The target is the cell division inhibitor SepF from an unclassified Spiroplasma, possibly a single domain of it: MENLETFDIDRINHFIPKEYNDVKNMAVTLKKFKTISINFSDLSSKDKIRVLDFMMGVMYALNGTYNKITKNIYVIEL

The starting design is a 90-residue minibinder: SSEEIEEIAEEHGEDFVEFLEDFSPEELIEVAERYRENIEENAEEVEELIAEDEDDEEDDEVEEILIMLKARHRAADKLSKEIIEKKRNS

Folding the sequences together gives this model.
């Protein structure tokens, strides 16, 4: 009865952004699916700050919340 | 420094406006107002989150956070003007 490893994965949108410009797709995905997971590990410190700032702005605008899972992994839910 | 802030603010604001284009007129106003109302809290929270992670945070990273804070305020002003214009033209 448990194909559970795949059913939430099909709905969990995981992003590992490589540059700030990746936020455009991330914001659209968050709006559409109401949840996004972000791994900041591949970003420079400067781009991490820019991406985090932008995505939290989107979160606040959509009345969402976030969870810091680790220093580089955040989940945003609307 | 001032020009760097303006450049980031323009890019940030344009991207956020582009994100907003898919909202209905009724949603757009509420979304934009929440964005504006939370600018300082957002900036403070980002600053705290970055500070939590970095034992060796450099002065350059602190400067980047301050730049993002200022750019966000300027982006919010642009957003307000564009929303007012769209509403008047609708």
């Amino acid at each position: 009865m448990e194909n559970l490893e795949t059913f939430d994965i099909d709905r969990i949108n995981h992003f590992i952004p490589k540059e700030y410009n990746d936020v455009k797709n991330m914001a659209v995905t968050l709006k559409k699916f109401k949840t996004i997971s972000i791994n900041f590990s591949d970003l420079s410190s400067k781009d991490k700050i820019r991406v985090l700032d932008f995505m939290m702005g989107v979160m606040y605008a959509l009345n969402g919340t976030y969870n810091k899972i680790t220093k580089n992994i955040y989940v945003i839910e609307l | 420094s001032s020009e760097e802030i303006e450049e980031i603010a323009e890019e940030h604001g344009e991207d956020f406006v582009e994100f907003l284009e898919d909202f209905s007129p009724e949603e757009l106003i509420e979304v934009a107002e929440r964005y504006r109302e939370n600018i300082e809290e957002n900036a403070e929270e980002v600053e705290e989150l970055i500070a939590e992670d970095e034992d060796d945070e450099e002065d350059d990273e602190v400067e980047e956070i301050l730049i993002m804070l200022k750019a966000r305020h300027r982006a919010a002003d642009k957003l307000s003007k564009e929303i007012i214009e769209k509403k008047r033209n609708s």

The site is largely helical. The target's Phe54, Gly57, Val58, Ala61 and Leu62 form a nonpolar patch, met by the binder's first helix, the following loop and the start of its second helix. That second helix continues past the target's Tyr60, Met56, Tyr66 and Leu52, while the third lies against the target's Ile49, Arg50 and Asp53. Target lysines, including Lys24, Lys48 and Lys68, border the site. All structures and binding changes described here are computed, and none is confirmed by measurement. Each variant is compared with the baseline, the best design up to that point.

Consider E64T, which is predicted to leave binding about the same. Glu64, in the binder's third helix, only grazes the target's Lys46 and Ile49, and threonine makes no lasting contact. The binder's Val46 and Arg72 also give up some contact with the target's Asp53, at no evident cost. The edit is not kept.

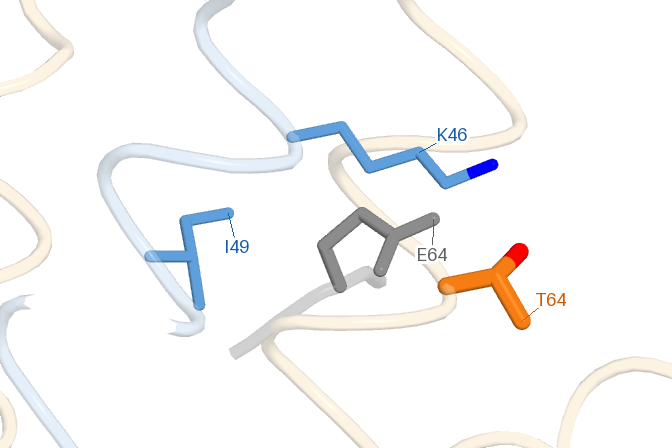
E64T beside the target's Lys46 and Ile49, with the old side chain in gray, the new one in orange and target residues in blue. These views use one predicted model apiece and draw its polar contacts as dashes; the description keeps to bonds found in a majority of the models.

Incorporating E18Q is not expected to alter affinity appreciably. Glu18, in the binder's first helix, only brushes the target's Lys24, and the neutral glutamine has no steady partner. The charge appears to contribute little here, and the baseline stands.

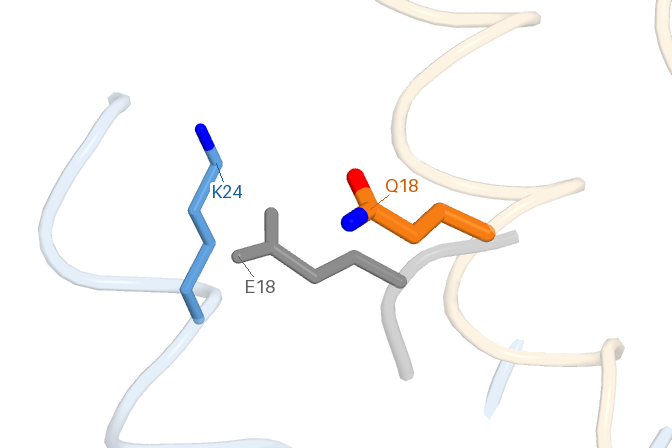
E18Q with the target's Lys24.

Carrying D15G+F19R+D22S+E61K, the design is predicted to be a far weaker binder than the baseline. No reliable pose emerges, so only the old contacts can be read. In the first helix, the binder's Asp15 hydrogen-bonds to the target's Tyr20, pairs with Lys24 and rests on Phe54, while the binder's Phe19 covers the target's Ala27, Val58 and Leu62. The other two positions are marginal. Deleting a well-connected side chain and putting a charge on a nonpolar patch are both plausible causes.

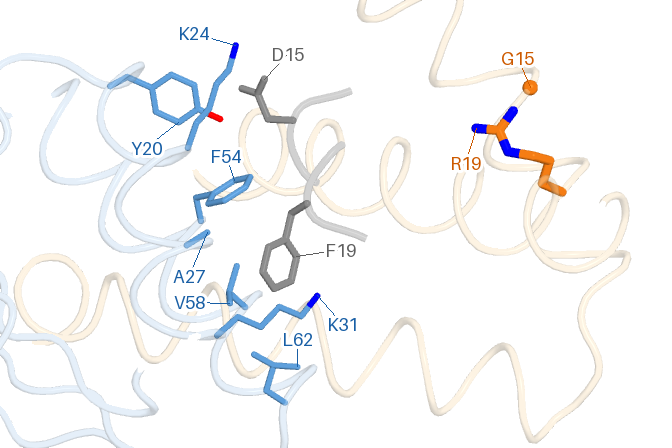
F19R and D15G, overlaid on the earlier design's pose, with the target's Tyr20, Lys24, Ala27, Phe54, Val58 and Leu62.

Put simply, D22E+F23Y+E41D+E52R makes the binder hold the target much less tightly in the prediction. Its placement becomes uncertain. In the baseline, the binder's loop residue Phe23 lies on the target's Leu62 and its Glu52 forms a salt bridge with the target's Lys68, whereas its Asp22 and Glu41 hardly reach the target. A hydroxyl beside the leucine or a positive charge beside the lysine could be unfavorable, but the edits cannot be separated.

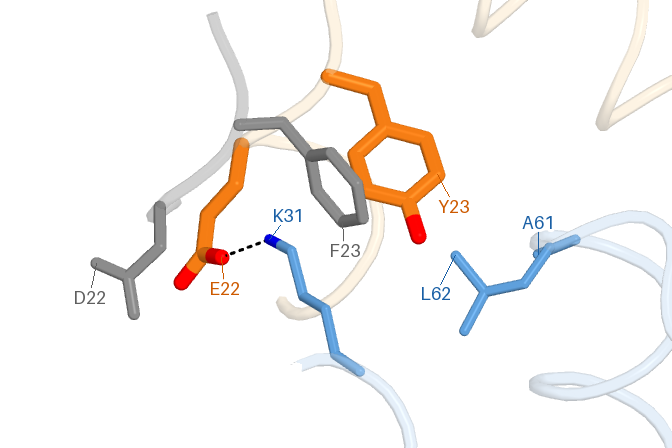
F23Y and D22E with the target's Lys31, Ala61 and Leu62.

E52L leaves predicted affinity essentially as it is. This position in the binder's second helix trades its salt bridge with the target's Lys68 for nonpolar contact with the target's Lys71. The binder's Glu45 takes over the pairing with Lys68, which may explain why the original bridge is dispensable. The edit is not carried forward.

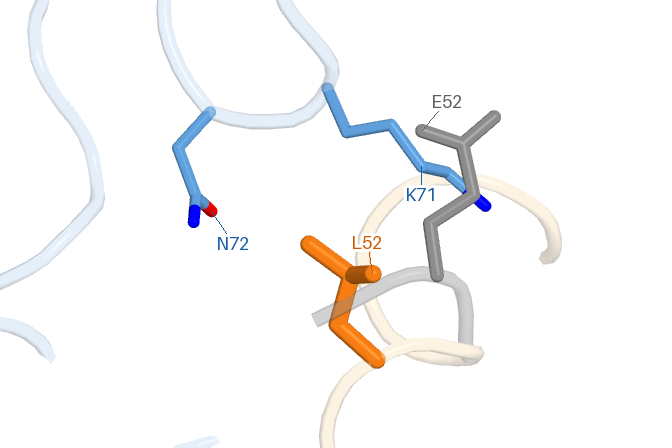
E52L, with the old binder overlaid on the new pose, near the target's Lys71 and Asn72.

Consider E45V, which tends to leave modelled binding unchanged. Glu45, in the binder's second helix, lies against the target's Met56 and Tyr66 and hydrogen-bonds to the tyrosine. Valine cannot make that bond but extends the packing to the target's Leu52 and Tyr74. The exchange appears roughly even, and the baseline stays.

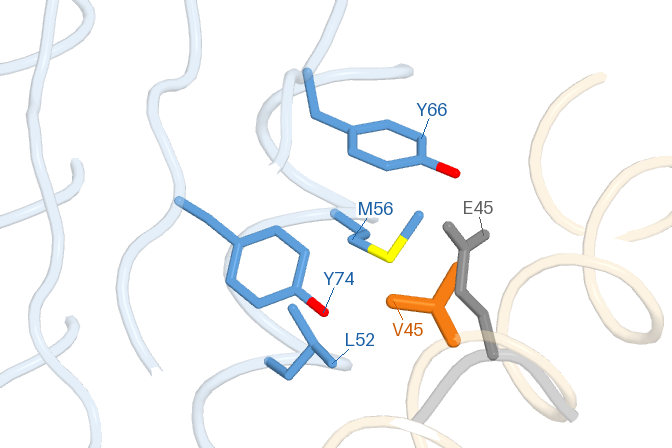
E45V, with the old binder overlaid on the new pose, among the target's Leu52, Met56, Tyr66 and Tyr74.

Incorporating R34E+E41Q+E61D+R72F is expected to reduce affinity. The variant cannot be placed with confidence. It removes the binder's Arg34, which hydrogen-bonds to the backbone of the target's Ala61, and its Arg72, which forms a salt bridge with the target's Asp53. Neither glutamate nor phenylalanine has a side chain that can donate a hydrogen bond, which may matter more than the changes at the binder's peripheral Glu41 and Glu61.

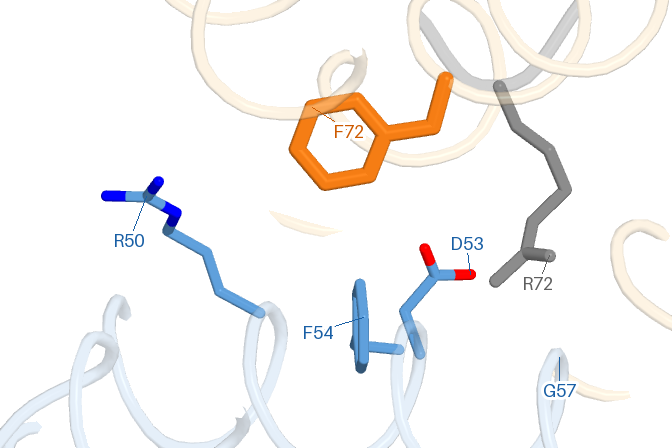
R72F, overlaid on the earlier design's pose, with the target's Arg50, Asp53, Phe54 and Gly57.

With F16L+F23M+E52W, the computed binding is far weaker than the baseline's. No dependable pose is found. The binder's Phe16, in the first helix, sits on the target's Phe54, Gly57 and Val58, and its Phe23 covers the target's Leu62. Reshaping both at once may spoil the fit to this patch, although a bulky tryptophan near the target's Lys68 could also contribute.

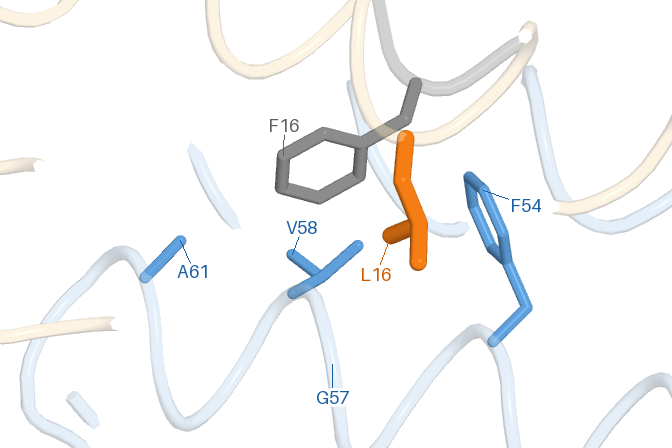
F16L with the target's Phe54, Gly57, Val58 and Ala61.

F16Y+E45G+I65L makes the binder attach less tightly, according to the prediction. The binding mode is unresolved. Tyrosine brings a hydroxyl toward the nonpolar surface around the target's Gly57. Glycine removes the side chain that meets the target's Met56 and Tyr66, and it generally destabilizes helices. Leucine reshapes the third helix's contact with the target's Ile49. Any of these could be responsible.

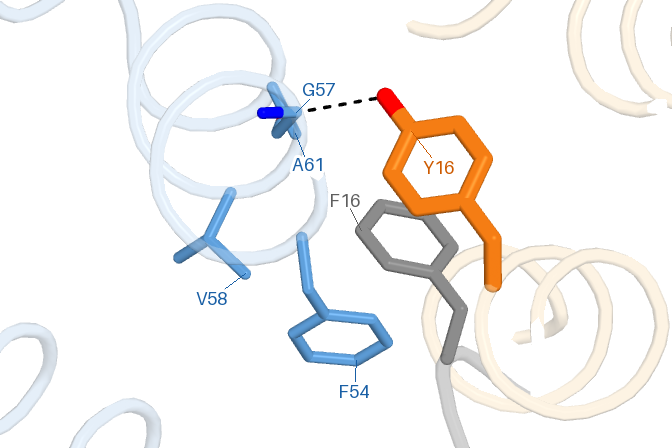
F16Y with the target's Phe54, Gly57, Val58 and Ala61.

R34N improves predicted affinity for the target. In the binder's second helix, asparagine preserves the arginine's hydrogen bond to the backbone of the target's Ala61 and packs on that alanine instead of Asn63. Nearby, the binder's Tyr35 reaches the same alanine and its Asn42 bonds to the backbone of the target's Gly57. Some contacts lapse, including that of the binder's His12 with the target's Asp53. A shorter hydrogen-bond donor may let the helix seat more snugly, and this variant becomes the baseline.

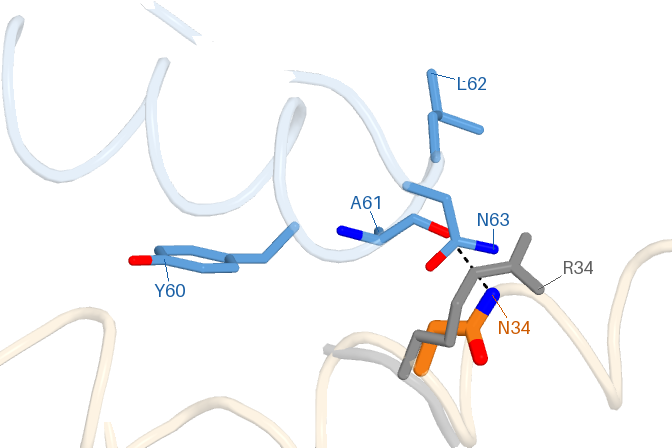
R34N with the target's Tyr60, Ala61, Leu62 and Asn63.

Consider V31F, which is predicted to worsen binding. Val31, early in the binder's second helix, touches the target's Ala61 and Leu62, and phenylalanine reaches Val58 as well. However, the binder's Phe16 loses the target's Gly57, and its Asp22 releases the target's Lys31. The ring may crowd its neighbors in this baseline, and it is not adopted.

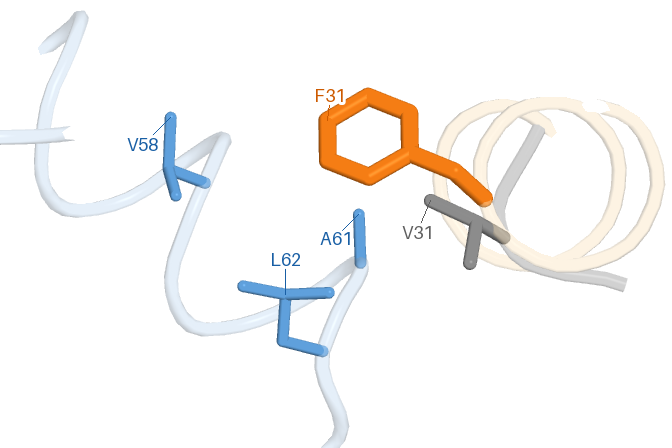
V31F with the target's Val58, Ala61 and Leu62.

Incorporating H73N is expected to lower affinity. His73, in the binder's third helix, hydrogen-bonds to the target's Asp53, whereas asparagine has no persistent contact. The bond from the binder's Asn42 to the target's Gly57 also disappears. The shorter side chain probably fails to reach the carboxylate, so histidine stays.

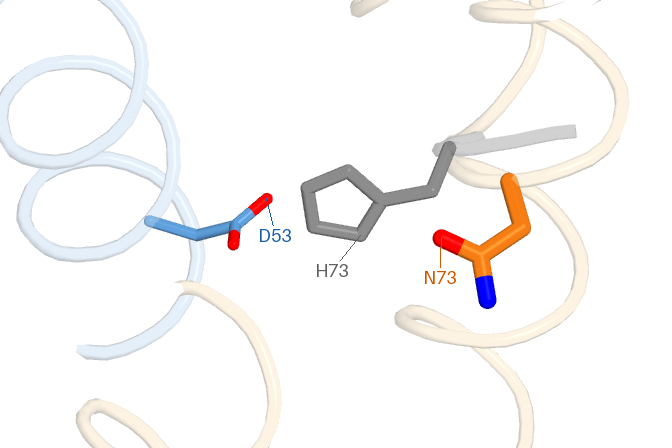
H73N with the target's Asp53.

Carrying N38V, the design is predicted to bind far more weakly than the baseline. Asn38, in the binder's second helix, rests against the target's Tyr60, and with valine no trustworthy pose remains. This single edit marks the position as sensitive. Valine's branching close to the backbone may fit poorly against the ring, but the old contact alone does not explain so large an effect.

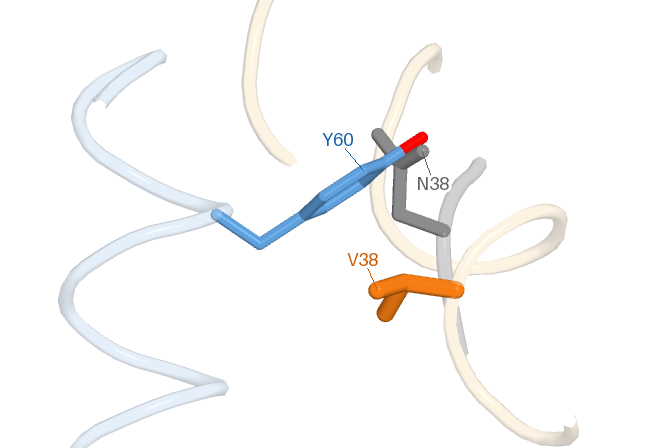
N38V with the target's Tyr60.

Put simply, E45Y+L49R+R72I greatly loosens the modelled binding. The variant has no well-defined pose. In the baseline, the binder's Glu45 and Leu49 share the target's Met56 and Tyr66, with the leucine also touching Leu52 and Tyr74. Larger side chains at both positions may overfill this surface, and the new arginine lies near the target's Lys48. Isoleucine also replaces the binder's salt bridge to the target's Asp53 with a nonpolar group.

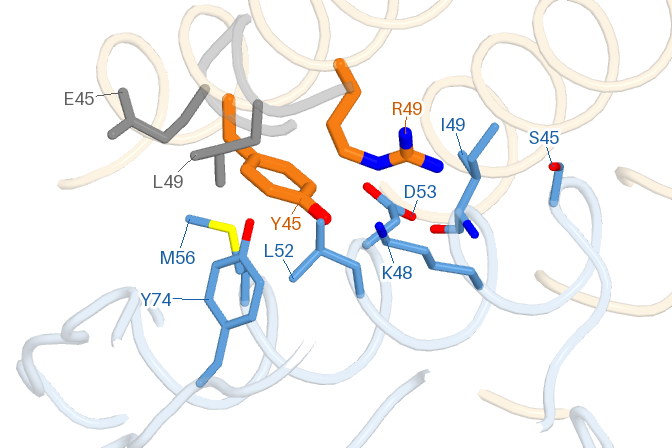
L49R and E45Y, overlaid on the earlier design's pose, with the target's Lys48, Leu52, Asp53, Met56 and Tyr74.

F16M+N42I+E45V+L49S raises predicted affinity. The binder's Met16 retains the phenylalanine's contacts with the target's Phe54, Gly57 and Val58. In the second helix, Ile42 gives up a hydrogen bond but spreads over the target's Asp53, Met56, Gly57 and Tyr60. The binder's Val45 covers the target's Leu52, Met56 and Tyr66, its Ser49 largely withdraws, and its Glu48 gains a salt bridge with the target's Lys68. Better nonpolar coverage around the target's Met56 is a plausible reason. E45V alone was neutral in an earlier baseline, and no single edit can take the credit. All four enter the baseline.

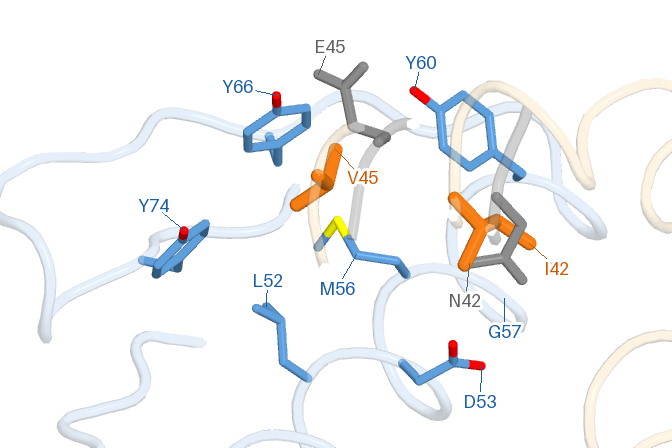
N42I and E45V with the target's Leu52, Asp53, Met56, Gly57, Tyr60 and Tyr66.

Consider E41K+E58S+R72N, which is predicted to improve binding. The binder's Lys41 lies on the target's Tyr60 as the glutamate did, and its loop position 58 has no steady contact before or after. Its Asn72 abandons the salt bridge with the target's Asp53, so that bridge is not essential here. Elsewhere, the binder's Phe19, Asp22 and Val31 regain the target's Leu62, Lys31 and Ala61, respectively, while other contacts fade. A lysine can interact favorably with an aromatic ring, but the contacts do not clearly explain the gain. The three edits are carried forward.

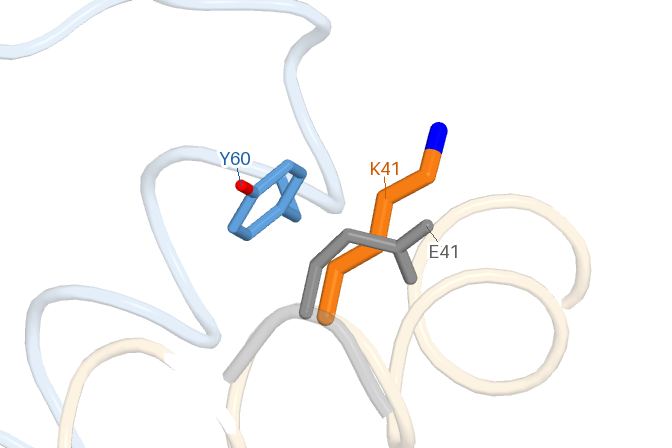
E41K with the target's Tyr60.

Incorporating K87V is expected to have little effect on affinity. The position lies near the end of the binder's third helix, and neither side chain engages the target. Contacts along the first helix shift without net benefit, and the baseline is unchanged.

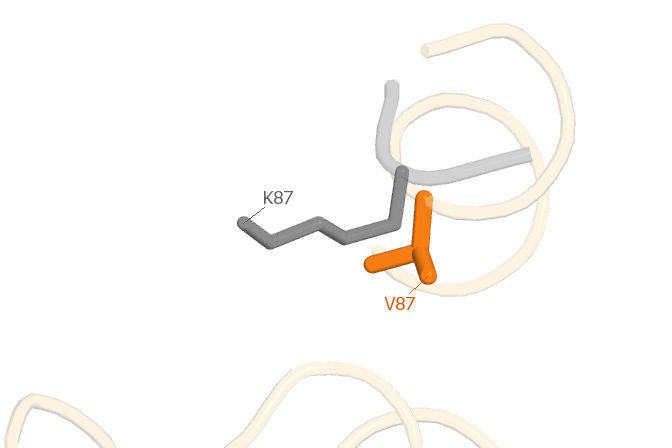
K87V, with no target residue close enough to be drawn.

With I8E+F23L+V31F, the design is predicted to be a much weaker binder than the baseline. In the binder's first helix, Glu8 still lies against the target's Arg50 and gains a salt bridge to Lys46, but the binder's Glu4 loses its own bridge to that lysine. The binder's Leu23 keeps the target's Lys31 yet no longer reaches Leu62. Its Phe31 adds the target's Val58, while its Tyr35 leaves the target's Ala61. The new salt bridge seems merely to replace an old one, and packing on the nonpolar patch may suffer.

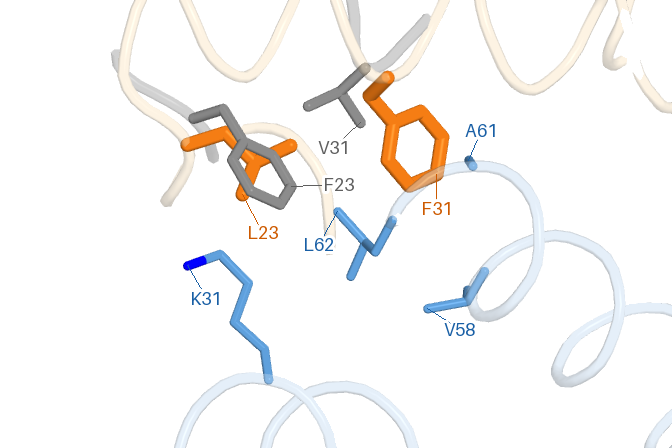
V31F and F23L with the target's Lys31, Val58, Ala61 and Leu62.

V31F alone leaves the predicted affinity of this baseline about as it is. The ring again adds the target's Val58, while the binder's Met16 and Phe19 lose the target's Gly57 and Leu62, respectively. The earlier penalty is absent, perhaps because flexible methionine now occupies binder position 16, although other residues differ too. The preceding variant's large drop therefore points to I8E, F23L or their interplay with V31F. Valine is retained.

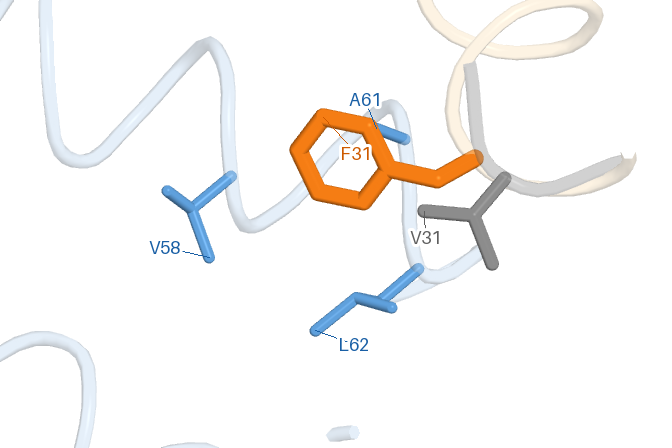
V31F with the target's Val58, Ala61 and Leu62.

The best design overall carries F16M+R34N+E41K+N42I+E45V+L49S+E58S+R72N. It is predicted to bind far better than the starting design, with a confidently modelled interface.

Its sequence is: SSEEIEEIAEEHGEDMVEFLEDFSPEELIEVAENYRENIEKIAEVVEESIAEDEDDESDDEVEEILIMLKANHRAADKLSKEIIEKKRNS

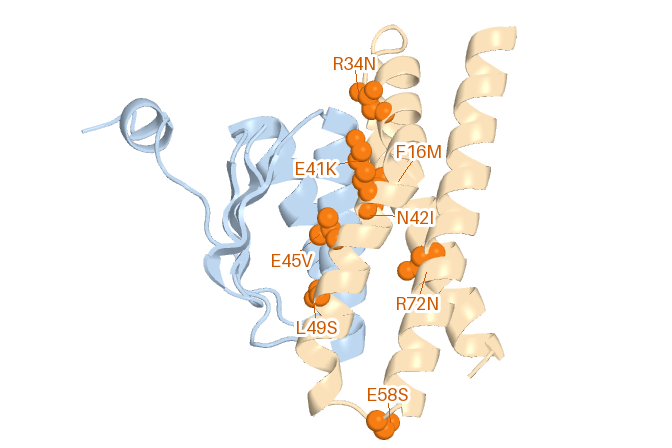
The final complex, with the target in pale blue, the binder in pale orange and side chains that differ from the start as orange spheres.

The predictions favor a binder that covers the target's nonpolar surface closely without overfilling it. The patch from the target's Phe54 to Leu62 is met by the binder's Met16, Phe19, Phe23 and Val31. Every variant replacing Phe19 or Phe23 is predicted to bind much worse, though always alongside other edits, and enlarging Val31 brings no benefit. Around the target's Leu52, Met56, Tyr60 and Tyr66, the favored combination is compact aliphatic side chains at binder positions 42 and 45, with a small residue at 49. The binder's Ile8, Val46, Ile50, Ile65 and Met68 complete the packing around the target's Ile49 and Arg50.

Among polar residues, single edits give the clearest support to the binder's Asn34, a short donor to the backbone of the target's Ala61, its Asn38 against the target's Tyr60, and its His73 reaching the target's Asp53. Acidic binder residues, including Glu11, Asp15 and Glu48, complement the target's basic rim, although the bridges made by the binder's Glu52 and Arg72 appear replaceable. The predictions disfavor valine at binder position 38 and asparagine at 73. Less certainly, they argue against charged or hydroxyl-bearing replacements on the nonpolar patch, bulky residues at both 45 and 49, and a hydrophobic residue at 72 facing the target's Asp53.